# A nanobody on the strands of a biotin carrier protein

The binder covers a largely hydrophobic patch of strands, edged by loops, on the biotin carboxyl carrier protein subunit of acetyl-CoA carboxylase from a Porticoccaceae bacterium.

Target sequence: MRLHLKSHVAGQVWKLVTQVGDDILADQVILIVECMKMEIPIVSTTSGKLVELRVSEKDLLVENQTVAVLETGQ

Starting nanobody: QVQLQESGGGLVQAGGSLRLSCKASGIILSLYFTTWYRQAPGKERELVALITPGGGTYTVDSVKGRFTISRDNVQNTVYLEMNNLKPEDTAVYYCNAFDYAIMTGYWGQGTQVTVSS

Numbering runs sequentially along each chain, not by an antibody scheme. All structures and outcomes here are computed predictions, and nothing was measured in a lab.

At the start, the binder's framework Y37 hydrogen-bonds to target E39, L47 lies against W14 and E39, and D61 forms a salt bridge with K15. Each mutant is made from the working design, the best so far, and compared with it. Substitutions are always in the binder.

## The CDR loops over the strands

Q: Binder T52 rests on target V43, and Y100 on I40 and P41. What do T52→Q and Y100→N do together?

A: Predicted binding is greatly reduced, with no reliable pose. Both put polar amides against nonpolar side chains, but either could be responsible.

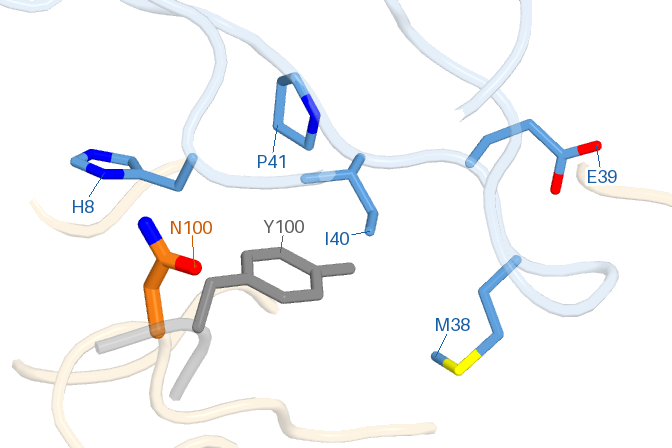
Y100→N overlaid on the earlier pose near target H8, I40 and P41, with the old side chain gray, the new orange and target residues blue. These views use one predicted model apiece and draw its polar contacts as dashes; only those that persist from model to model count as bonds in the text.

Q: Neither I28 in CDR1 nor T104 in CDR3 holds a steady contact. What about I28→L with T104→R?

A: The mutant ranks about the same. The new side chains also stay off the target, which probably explains it.

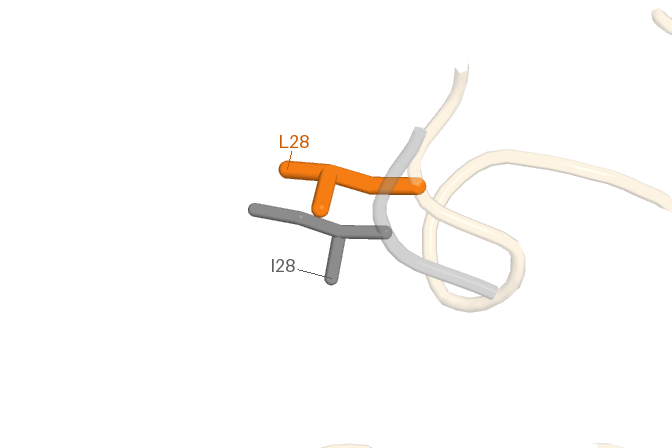
I28→L, with no target residue close enough to draw.

Q: Y58 in CDR2 spans target W14, K15, V17 and I32, while F98 in CDR3 covers M38. How do Y58→Q and F98→I fare?

A: Computed binding goes down sharply, and the model cannot place the binder with confidence. Losing Y58's broad ring is a plausible cause, though F98 changes too.

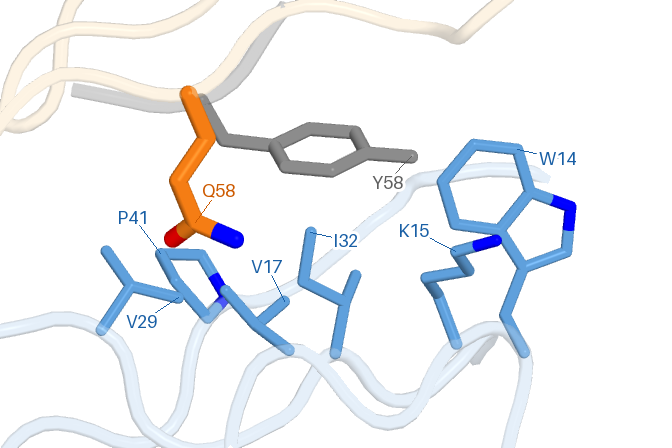
Y58→Q overlaid on the earlier pose, by target W14, K15, V17 and I32.

Q: In CDR2, L50 sits on target P41 and G54 grazes D27. What follows from L50→V and G54→D?

A: The pair ranks far worse and yields no dependable pose. Valine may fall short of P41, or the new aspartate may repel D27.

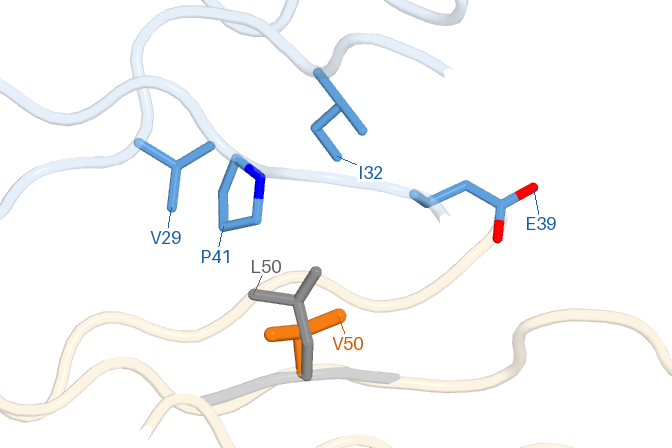
L50→V overlaid on the earlier pose, near target I32, E39 and P41.

Q: What if Y100→A alone removes the ring lying on target I40 and P41?

A: Predicted binding is improved, and this becomes the working design. A100 only brushes H8 and I40, while binder F98 now reaches I40. The tyrosine may have kept CDR3 from settling. Its dispensability also casts suspicion on the earlier T52→Q, though asparagine at 100 is never tested alone.

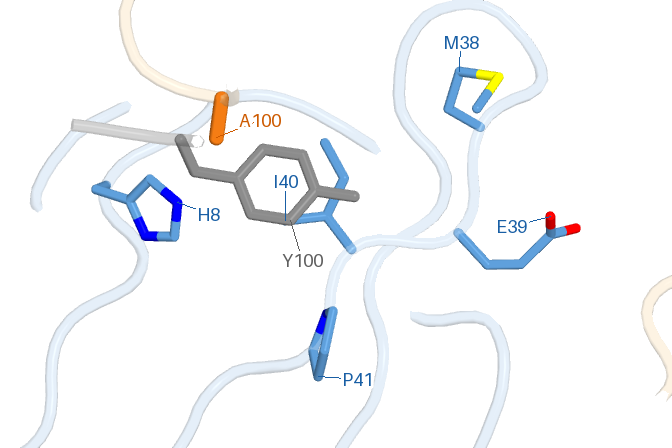
Y100→A beside target H8, I40 and P41.

Q: G56 skims target D27 and V29, near Y58 on its patch around W14. What do G56→A and Y58→P bring?

A: They are predicted to weaken binding severely, leaving the pose uncertain. Proline removes the aromatic surface and may distort the strand, and alanine may add crowding.

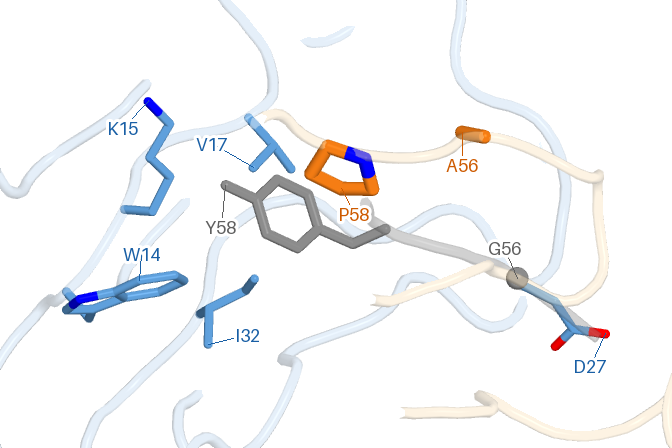
Y58→P and G56→A, with target W14, K15, V17, D27 and I32.

Q: F98 now covers target M38 and I40, and A100 lightly meets H8 and I40. How does F98→L with A100→V compare?

A: Predicted binding is essentially unchanged, so A100 and F98 stay. L98 keeps the same partners and V100 presses closer to H8 and I40, while binder W107 leaves M38. Position 98 seems to accept a nonaromatic hydrophobe, at least in this pairing.

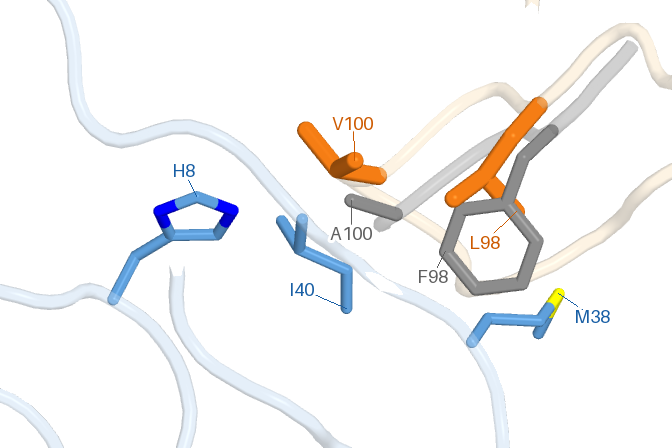
F98→L and A100→V against target H8, M38 and I40.

## CDR2 and the target around D27

Q: G56 has only glancing contact with target D27 and V29. What happens with G56→I?

A: The mutant ranks much worse. I56 lies against D27 and Q28, binder T52 and the G54 backbone hydrogen-bond to D27, and F33 reaches V43. However, T52 loses V43 and Y58 loses K15, suggesting that the bulk shifts CDR2 out of place.

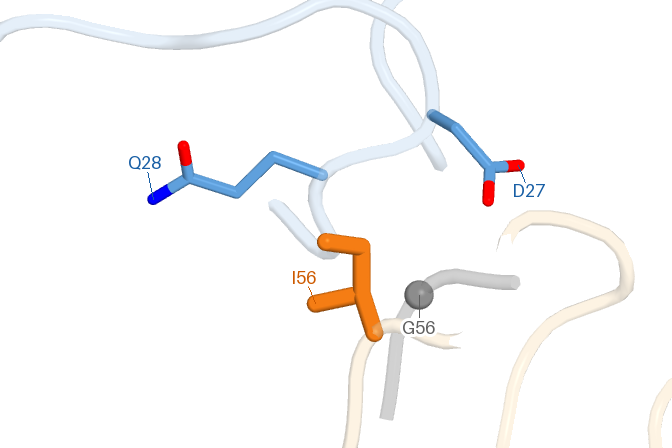
G56→I next to target D27 and Q28.

Q: With L50 on target P41 and Y58 across W14, K15, V17 and I32, what comes of L50→F and Y58→D?

A: Computed binding goes down steeply, and no trustworthy pose emerges. Aspartate is a poor match for a mostly oily patch, and phenylalanine may crowd P41.

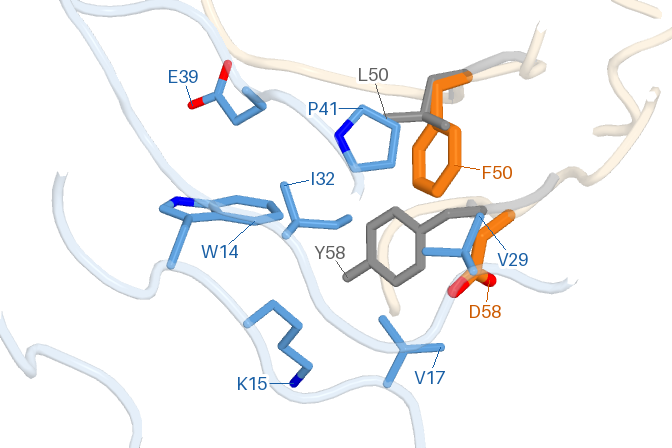
Y58→D and L50→F overlaid on the earlier pose, near target W14, V17, I32 and P41.

Q: G54 just reaches target D27. What does G54→S do?

A: Predicted binding is greatly reduced. S54 touches and hydrogen-bonds to D27, but binder T52 comes off V43. The new bond apparently fails to pay for disturbing the loop.

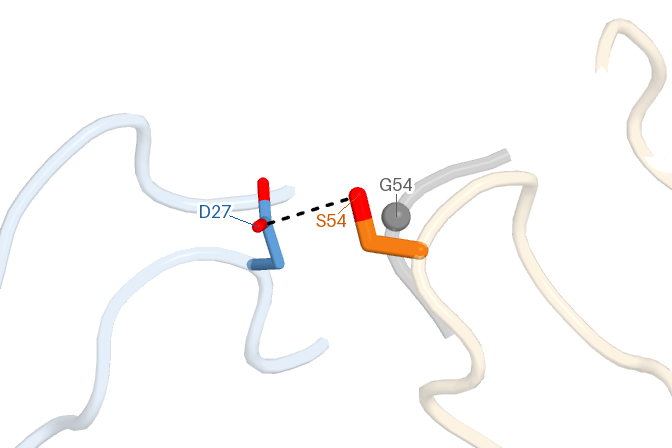
G54→S beside target D27.

Q: And G54→A, at the same spot by D27?

A: It ranks worse, though less severely than serine. A54 rests against D27. Since even a methyl group costs something, the turn probably needs glycine's small size or backbone freedom.

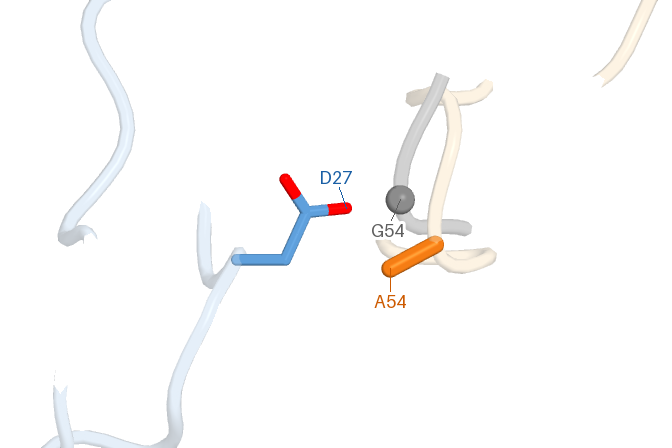
G54→A beside target D27.

## CDR1, CDR3 and the target around H8 and M38

Q: F33 in CDR1 lies on target P41, and N96 in CDR3 grazes M38. What is the effect of F33→W and N96→W?

A: They are predicted to weaken binding greatly. W33 spreads over H8, I40 and P41, and W96 over M38 and I40, while binder W107 loses M38. The large rings may overfill this space despite touching more of it.

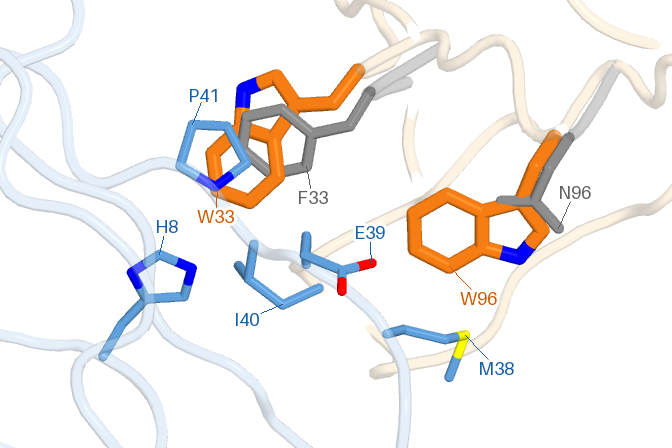
F33→W and N96→W, with target H8, M38, I40 and P41.

Q: A100 sits loosely by target H8 and I40, and T104 has no stable partner. What about A100→E with T104→E?

A: Computed binding goes up, and both substitutions join the working design. E100 lies against H8 and I40, and its backbone hydrogen-bonds to H8. Binder F33 gains I40 and F98 gains M36, while E104 stays clear. The contacts point to E100, but neither substitution is tested alone.

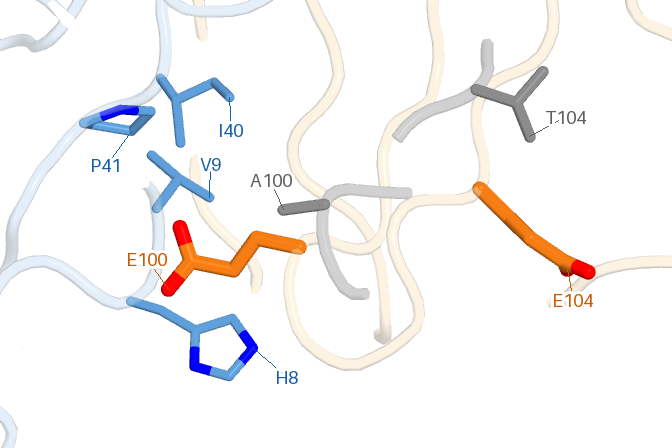
A100→E and T104→E, with target H8, V9, I40 and P41.

Q: L50 rests on target P41, and M103 in CDR3 on V9 and M36. How do L50→G and M103→W rank?

A: Far worse. W103 reaches V9, C35, M36 and I40, and E100 gains a hydrogen bond to H8, but G50 loses touch with the target. Binder Y37 also loses its bond to the E39 backbone, F33 leaves I40 and F98 leaves M36. A cavity at 50 or bulk at 103 could unseat the interface.

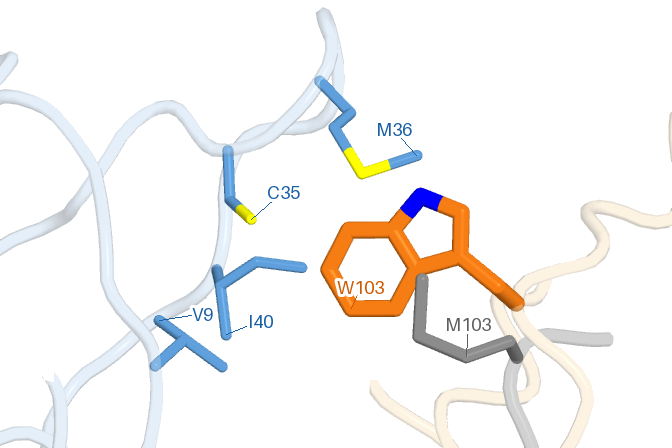
M103→W by target V9, C35, M36 and I40, with the old binder overlaid on the new pose.

Q: A101 only brushes target H8. What does A101→G change?

A: Predicted binding is about unchanged, and alanine stays. G101 has no lasting contact, so that light touch probably contributes little.

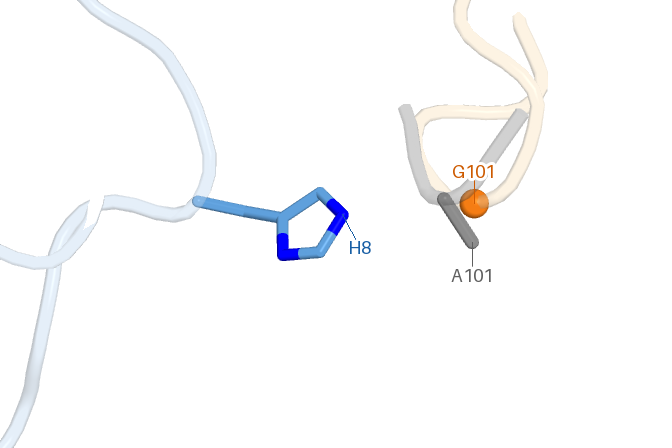
A101→G near target H8.

Q: Y32 in CDR1 and D99 in CDR3 make no consistent contact. What results from Y32→A and D99→L?

A: The mutant ranks better and becomes the working design. Neither new residue engages the target. Elsewhere, binder N96 settles on M38 and E100 gains a hydrogen bond to H8, while F33 and E100 leave I40 and M103 leaves M36. These contacts do not clearly explain the gain, which may come from loop shape.

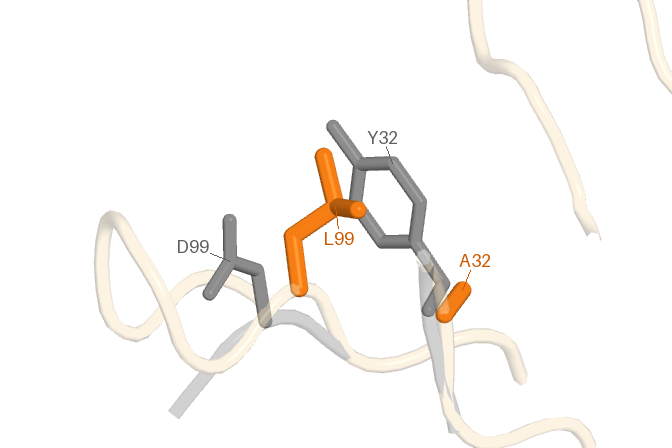
Y32→A and D99→L, with no target residue close enough to draw.

Q: F33 lies on target P41 and N96 now on M38. What do F33→I and N96→G do?

A: Predicted binding is reduced. I33 keeps P41, which binder T52 also reaches, and W107 meets M38 as G96 loses it. The smaller side chains may fill the interface less well.

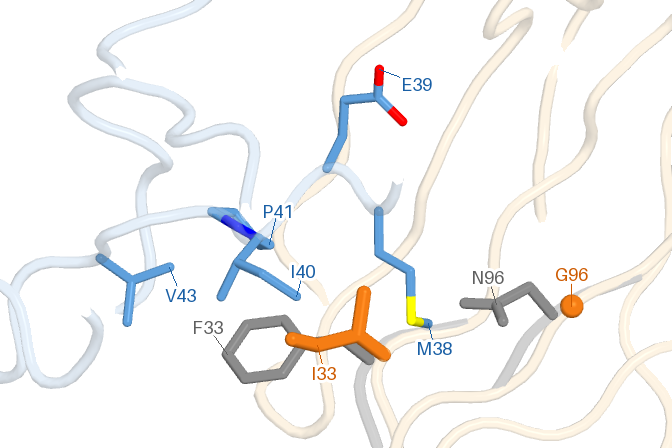
F33→I and N96→G, with target M38, I40, P41 and V43.

## The whole interface

The best design carries Y32→A, D99→L, Y100→E and T104→E. It ranks far better than the start, with a confidently predicted interface.

Final nanobody: QVQLQESGGGLVQAGGSLRLSCKASGIILSLAFTTWYRQAPGKERELVALITPGGGTYTVDSVKGRFTISRDNVQNTVYLEMNNLKPEDTAVYYCNAFLEAIMEGYWGQGTQVTVSS

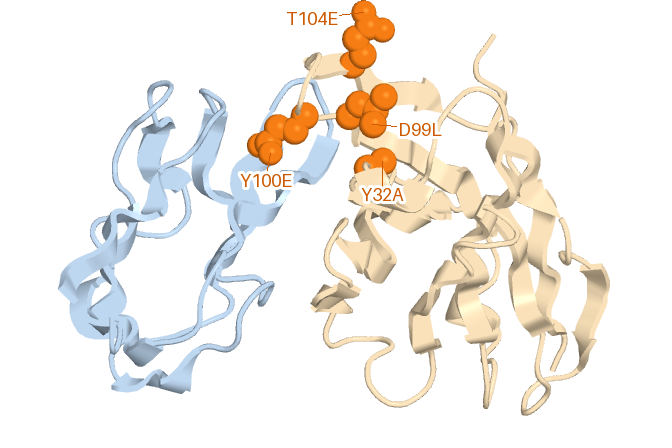
The final complex, with the target pale blue, the binder pale orange and side chains that differ from the start as orange spheres.

The predictions favor hydrophobic cover for the strands: binder Y58 over target W14, V17 and I32, F33 and L50 on P41, T52 on V43, and F98 over M36, M38 and I40, where leucine also seems tolerated. Every mutant replacing Y58 or L50 ranks far worse, though always with a second substitution. Framework L47 on W14 and E39, and Y37 hydrogen-bonded to E39, remain from the start but are never varied.

At the loop edge, the predictions favor alanine over tyrosine at 100, and favor further a glutamate there, bonded to target H8 and introduced with E104. Binder M103 covers V9 and N96 meets M38. Near target D27, they favor keeping G54 and G56. They disfavor added side chains in that turn and the mutants with tryptophan at 33 and 96 or at 103, even though these make new contacts.